User: The target is an acyl carrier protein family member from an unclassified Burkholderia.

Target sequence: MENGIAEKNAFVAKVIGILEHIMAHKELDIHIEPDTPLFDSRILDSVTFVEFITALEVELDVSVPDQKMSTQFFATPAHIGEHFGN

Starting nanobody, numbered sequentially: QVQLVESGGGLVQAGGSLRLSCTASGRTISNAMMAWFRQAPGKERDRVSAINAYGSATWYHDSVKGRFTISRDNAKNTVYLQMNSLKPEDTAVYYCAALDFDPDESDGMKHYWGQGTQVTVSS

In silico complex, binder last:
């Protein structure tokens, strides 16, 4: 079946939704796209990263192994989809 | 440069409690995500808990949820792990870690590790 691309795109949309939710709680009304650079734009930082990985675990059933806690795997929503989206 | 020093480990009976401390020197950790990891003999190092820079968000591995509590005191440059209802499976060397996200760095983050403290839970 060719559901993998559609499932990955839906996963990335959910990732973006989580990020926008976190930003809205900080009163930052920002638009996030699959290629938005999350660290350079300070969407992910030492304040927001724990909230984000907790939401990945709870809402999307994702486990983040220690060796993947780097900007390479979390650089954009698309990169998160590639490395965690099954 | 930062140095992280863990303390509070030891031998405890199952069902007991310990409180680990990790104190940083050389620089403040007030802008860093902090985490506790553990490594049992013959196993890989696993993340146990994490806390954001402000202490407003926490994460726990499923195996410790409800039993362990991470906290921090930025004025003392210290992070804590309160461990309750300890089980023999919690036996490990516990490591404090800091993850410092810095967009001006080429990699965007830095990792710092403590030397570890032994926790042994007897049945």
């Amino acid at each position: 079946m060719e559901n993998g691309i559609a499932e990955k795109n839906a996963f990335v949309a959910k990732v973006i939704g989580i990020l926008e939710h976190i930003m809205a709680h900080k009163e930052l009304d920002i638009h996030i796209e699959p290629d938005t650079p999350l660290f350079d734009s300070r969407i992910l930082d030492s304040v927001t990263f724990v909230e984000f990985i907790t939401a990945l675990e709870v809402e999307l059933d994702v486990s983040v192994p220690d060796q993947k806690m780097s900007t390479q795997f979390f650089a954009t929503p698309a990169h998160i989809g590639e490395h965690f989206g099954n | 440069q930062v140095q992280l020093v863990e303390s509070g480990g030891g031998l405890v009976q199952a069902g007991g409690s310990l409180r680990l401390s990790c104190t940083a020197s050389g620089r403040t950790i007030s802008n860093a995500m902090m985490a506790w990891f553990r490594q049992a003999p013959g196993k890989e190092r696993d993340r146990v808990s994490a806390i954001n820079a402000y202490g407003s968000a926490t994460w726990y591995h499923d195996s410790v949820k409800g039993r362990f509590t991470i906290s921090r005191d930025n004025a003392k440059n210290t992070v804590y792990l309160q461990m309750n209802s300890l089980k023999p499976e919690d036996t490990a060397v516990y490591y404090c870690a800091a993850l410092d996200f810095d967009p001006d760095e080429s990699d965007g983050m830095k990792h710092y590790w403590g030397q570890g403290t032994q926790v042994t839970v007897s049945s």

Advisor: All structures and binding outcomes here are computed, not measured.

User: What does the nanobody mutation L99I do in the first round?

Advisor: L99I is predicted to bind far better and becomes the parent. In CDR3, L99 only grazes target M69, and isoleucine has no steady contact. Binder R47 takes over from F37 against target D66, adding a backbone hydrogen bond there while losing its bond to target V64. One like-charge pairing goes and another appears. The benefit may be indirect, through how the nanobody sits.

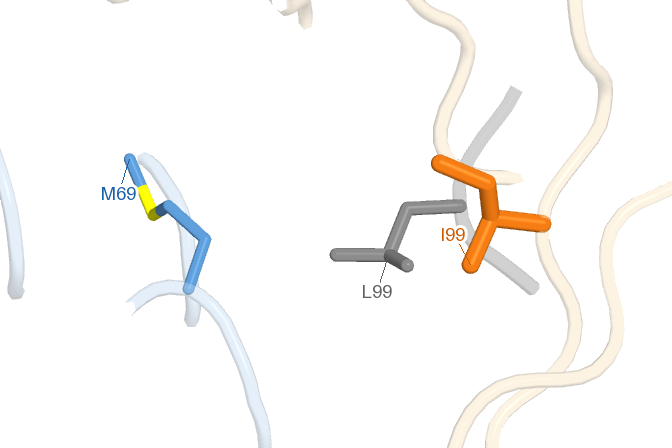
L99I near target M69, with the old side chain gray, the new one orange and target residues blue. Dashes in these pictures mark polar contacts in a single prediction; a bond that most other predictions lack is treated as absent in the text.

User: What about Y54L+T58H in CDR2?

Advisor: The pair outperforms the parent in silico and is carried forward. Leucine rests against target V47, as tyrosine did. H58 loses the backbone hydrogen bond from T58 to target T54 and only brushes that residue and target V50. These contacts don't explain the gain, and neither mutation can be credited alone.

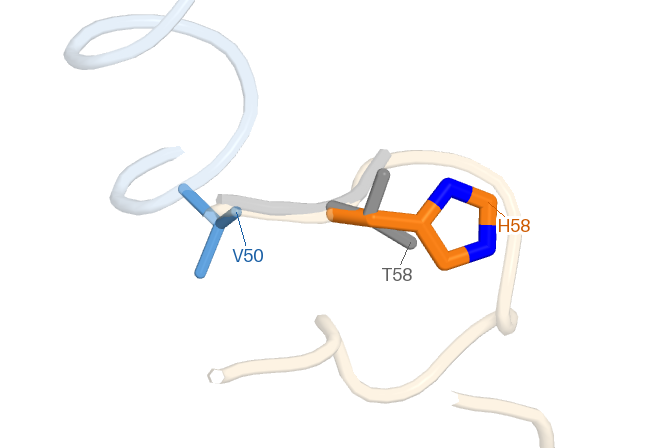
T58H beside target V50.

User: How does A57H fare?

Advisor: It is less likely to bind, by the model, so A57 stays. This CDR2 alanine nestles against target V50 and E51, whereas histidine keeps only E51. Some framework contacts form, but binder W59 leaves target M69 and binder F101 leaves target T71. The ring may be too bulky here.

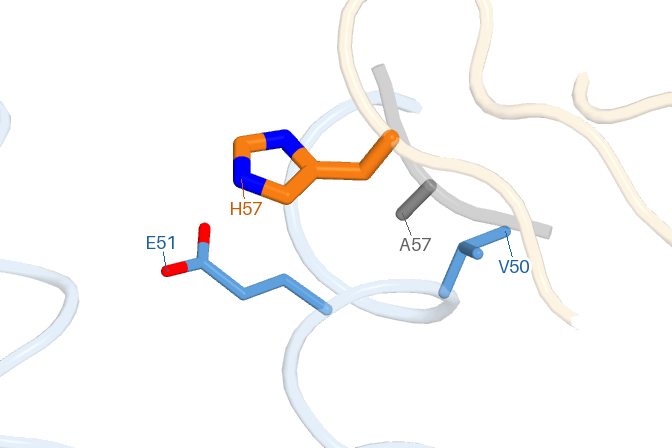
A57H with target V50 and E51.

User: And A53V, in the same loop?

Advisor: A53V underperforms in silico. Like alanine, valine lies against target S46 and bonds to it backbone to backbone, and it also reaches target V47. Binder H58 gains a hydrogen bond, but binder N31 loses its own to S46, suggesting that the branched side chain nudges the neighboring loop.

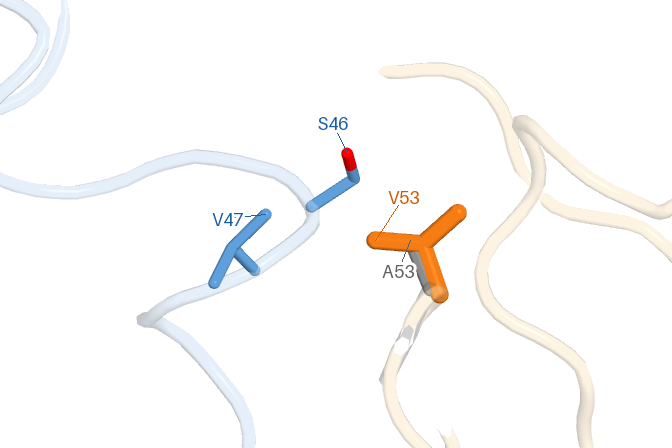
A53V next to target S46 and V47.

User: What happens with N52Y?

Advisor: Predicted binding is far worse. In the parent's CDR2, N52 hydrogen-bonds to the backbone of target V47 and fits against target V47 and V50. With tyrosine, the model finds no reliable placement for the nanobody. A large ring probably cannot reproduce the compact amide's fit.

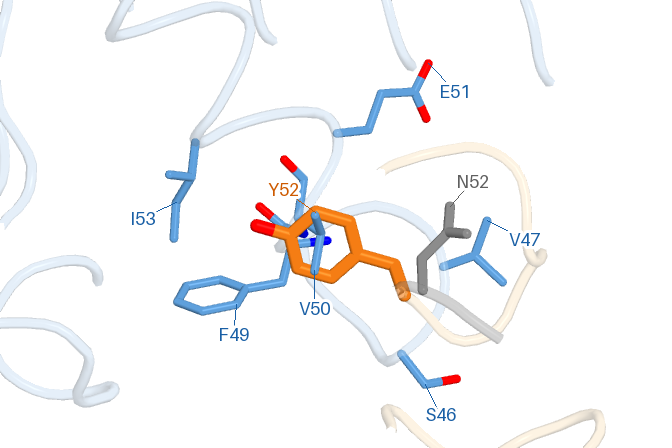
N52Y laid onto the parent's pose, near target S46, V47 and V50.

User: And N31Y+N52Y together?

Advisor: This variant is also far less likely to bind, by the model. It alters CDR1's N31, which has a backbone hydrogen bond to target S46, and yields no trustworthy complex. N52Y alone already does that, so the effect of N31Y is unknown.

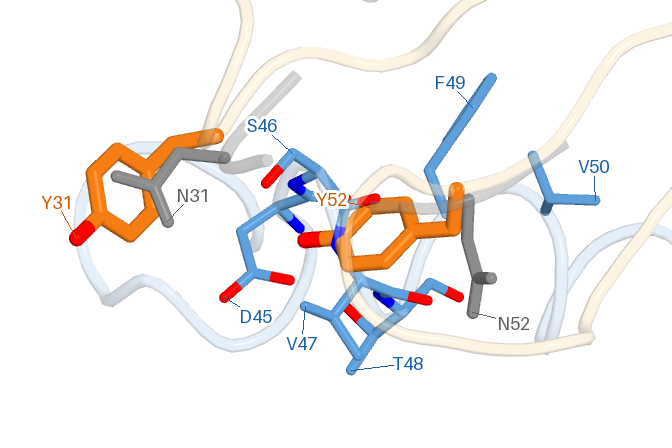
N31Y+N52Y laid onto the parent's pose, around target S46, V47 and V50.

User: What does A53H do?

Advisor: It underperforms by a wide margin in silico. Alanine's close approach to target S46 gives way to an uncertain pose. As with valine, the likely problem is that two hydrogen-bonded backbones leave little room for a side chain.

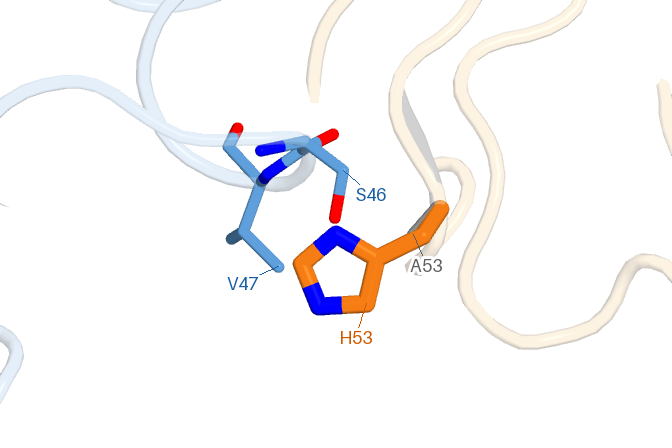
A53H laid onto the parent's pose, beside target S46 and V47.

User: How about A53L+D107K?

Advisor: The pair is predicted to bind far worse, and its placement is unresolved. Leucine may crowd target S46, while lysine reverses the charge of a CDR3 residue that makes backbone hydrogen bonds with target T71. This round cannot separate the two effects.

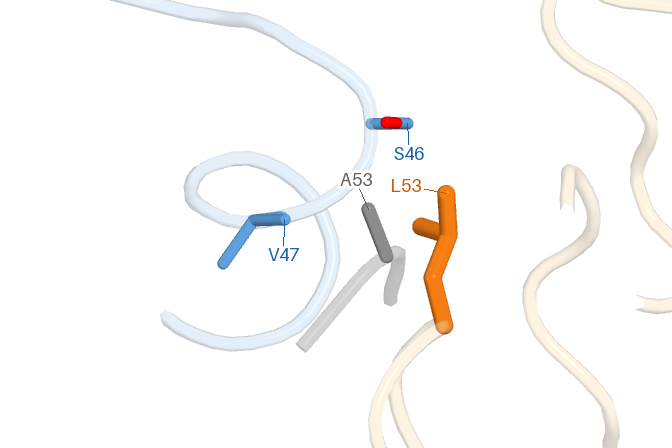
A53L with target S46 and V47.

User: What comes of M33F in CDR1?

Advisor: By the model, M33F is far less likely to bind. Methionine lies against target F49 and V50. Phenylalanine keeps both and adds target S46, while binder W59 loses touch with target I53. That hardly explains so large a drop, though a rigid ring may suit this hydrophobic patch less than a flexible chain.

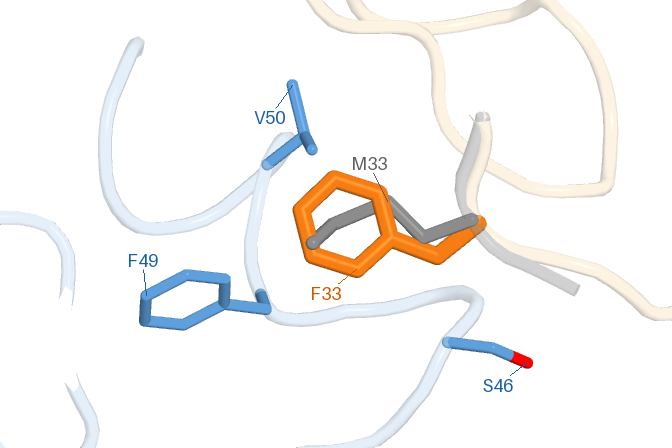
M33F among target S46, F49 and V50.

User: And N52D?

Advisor: N52D is predicted to bind far worse, with no dependable pose. Aspartate is about the size of asparagine, but it is charged and its side chain cannot donate a hydrogen bond to the backbone of target V47. The position therefore seems to need the amide's chemistry as well as its size.

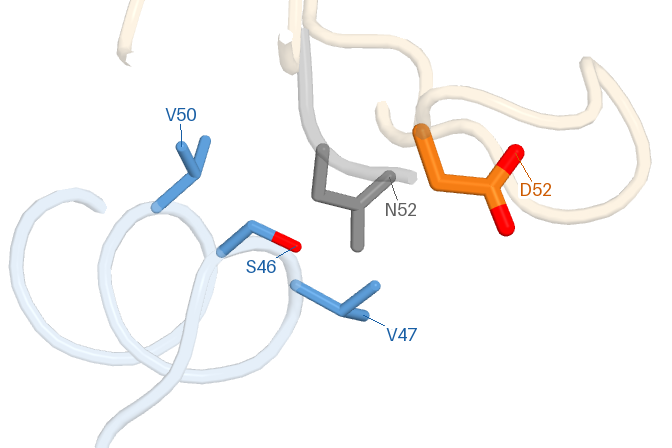
N52D near target S46, V47 and V50.

User: What is the effect of D107G?

Advisor: In silico, it greatly underperforms the parent. The hydrogen bonds to target T71 dwindle to a faint touch, the nanobody shifts, and binder R47 loses its salt bridge and backbone bond to target D66. Glycine can make backbone bonds too, so its flexibility may be unsettling the loop.

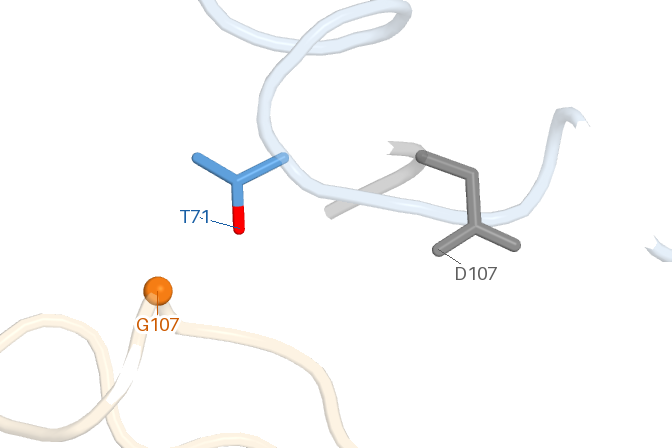
D107G near target T71, with the parent laid onto the new pose.

User: What about A50L in CDR2?

Advisor: A50L is more likely to bind, by the model, and becomes the parent. Alanine scarcely reaches target V50, while leucine settles against it, plausibly filling a hydrophobic gap. Binder S56 also gains a hydrogen bond to target E51, and binder H58 a backbone bond to target T54.

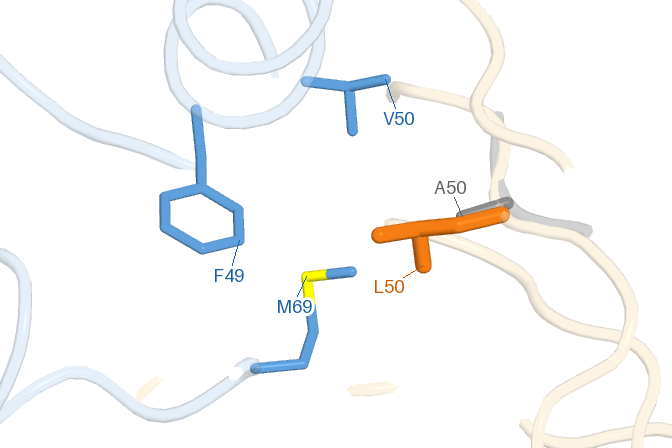
A50L with target F49, V50 and M69.

User: And its neighbor, I51F?

Advisor: I51F is predicted to bind worse. Either side chain only skims target V50, yet binder N31, M33 and M109 lose their contacts with target S46, F49 and S70, respectively. The ring may disturb the nanobody's own packing and so move its loops.

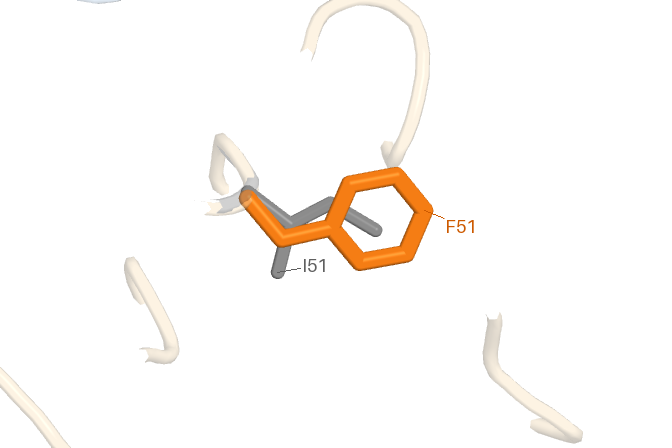
I51F, with no target residue close enough to draw.

User: How does N52R+L54F do?

Advisor: It underperforms heavily in silico, and no convincing complex emerges. Both parent residues touch target V47. Given the other mutations at 52, losing the asparagine's hydrogen bond is the likelier cause, but L54F is not tested alone.

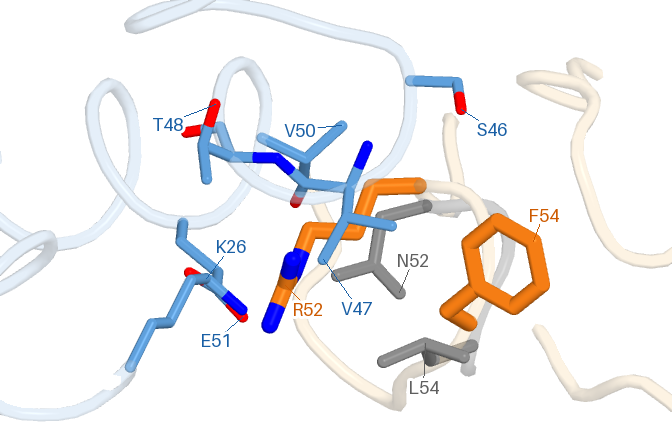
N52R+L54F laid onto the parent's pose, near target S46, V47, V50 and E51.

User: What does D107Q change?

Advisor: It makes binding less likely, by the model. Glutamine loses the hydrogen bonds to target T71 and merely grazes target S70. Some framework contacts appear, but binder S56 and W59 let go of target E51 and M69. Since glycine also loses the T71 bonds, aspartate probably helps shape the backbone that makes them.

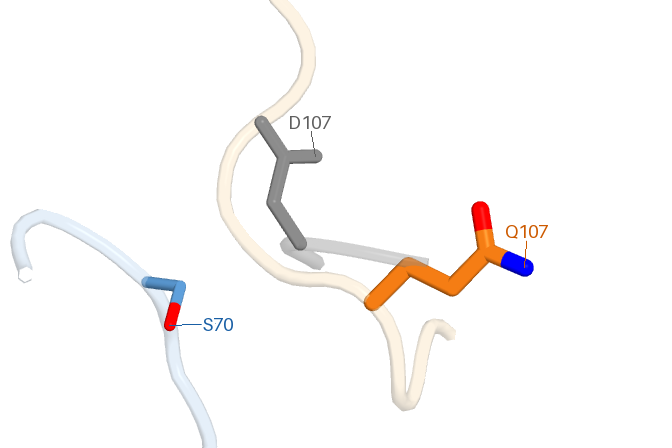
D107Q beside target S70.

User: And F101Y in CDR3?

Advisor: F101Y is predicted to bind worse. Phenylalanine sits among target F39, D45, S46, F49 and T71. Tyrosine gains a hydrogen bond to target D40 but keeps only F39 and T71 from that group. Satisfying the hydroxyl may pull the ring out of its seat.

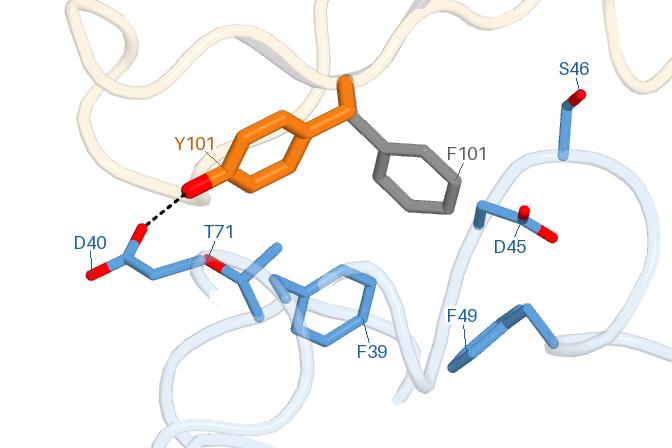
F101Y among target F39, D40, D45, S46, F49 and T71.

User: Which design comes out best?

Advisor: The one carrying A50L+Y54L+T58H+L99I, which is predicted to bind far better than the start and has a confidently modelled interface.

Its sequence: QVQLVESGGGLVQAGGSLRLSCTASGRTISNAMMAWFRQAPGKERDRVSLINALGSAHWYHDSVKGRFTISRDNAKNTVYLQMNSLKPEDTAVYYCAAIDFDPDESDGMKHYWGQGTQVTVSS

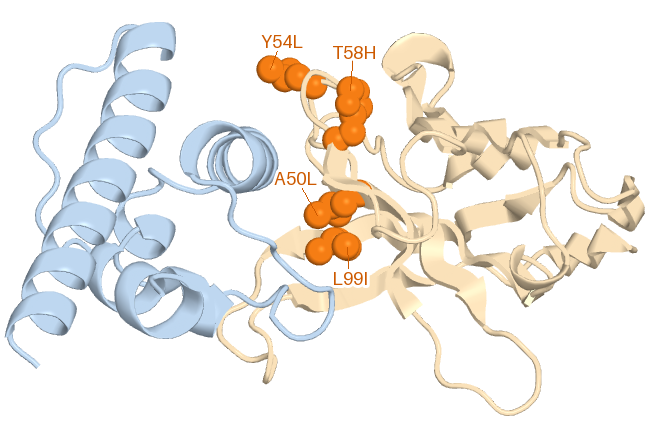
The final complex, with the target pale blue, the binder pale orange and the side chains of A50L+Y54L+T58H+L99I as orange spheres.

User: What does this target want from a binder?

Advisor: The predictions favor a close CDR2 fit over target S46, V47 and V50, with a neutral amide at binder 52, small alanines at 53 and 57, and an aliphatic leucine at 50. Beside these, they favor flexible M33 and the unsubstituted ring of F101 against target F49, and D107 for backbone bonds to target T71. Binder R47 and W59 extend the modelled interface to target D66, E57 and M69. Isoleucine is preferred to leucine at binder 99 despite making no steady contact, while L54 and H58 are supported only as a pair.

The predictions argue against replacing binder N52 or D107, enlarging A53 or A57, putting phenylalanine at 33 or 51, and trading the broad packing of F101 for a hydrogen bond.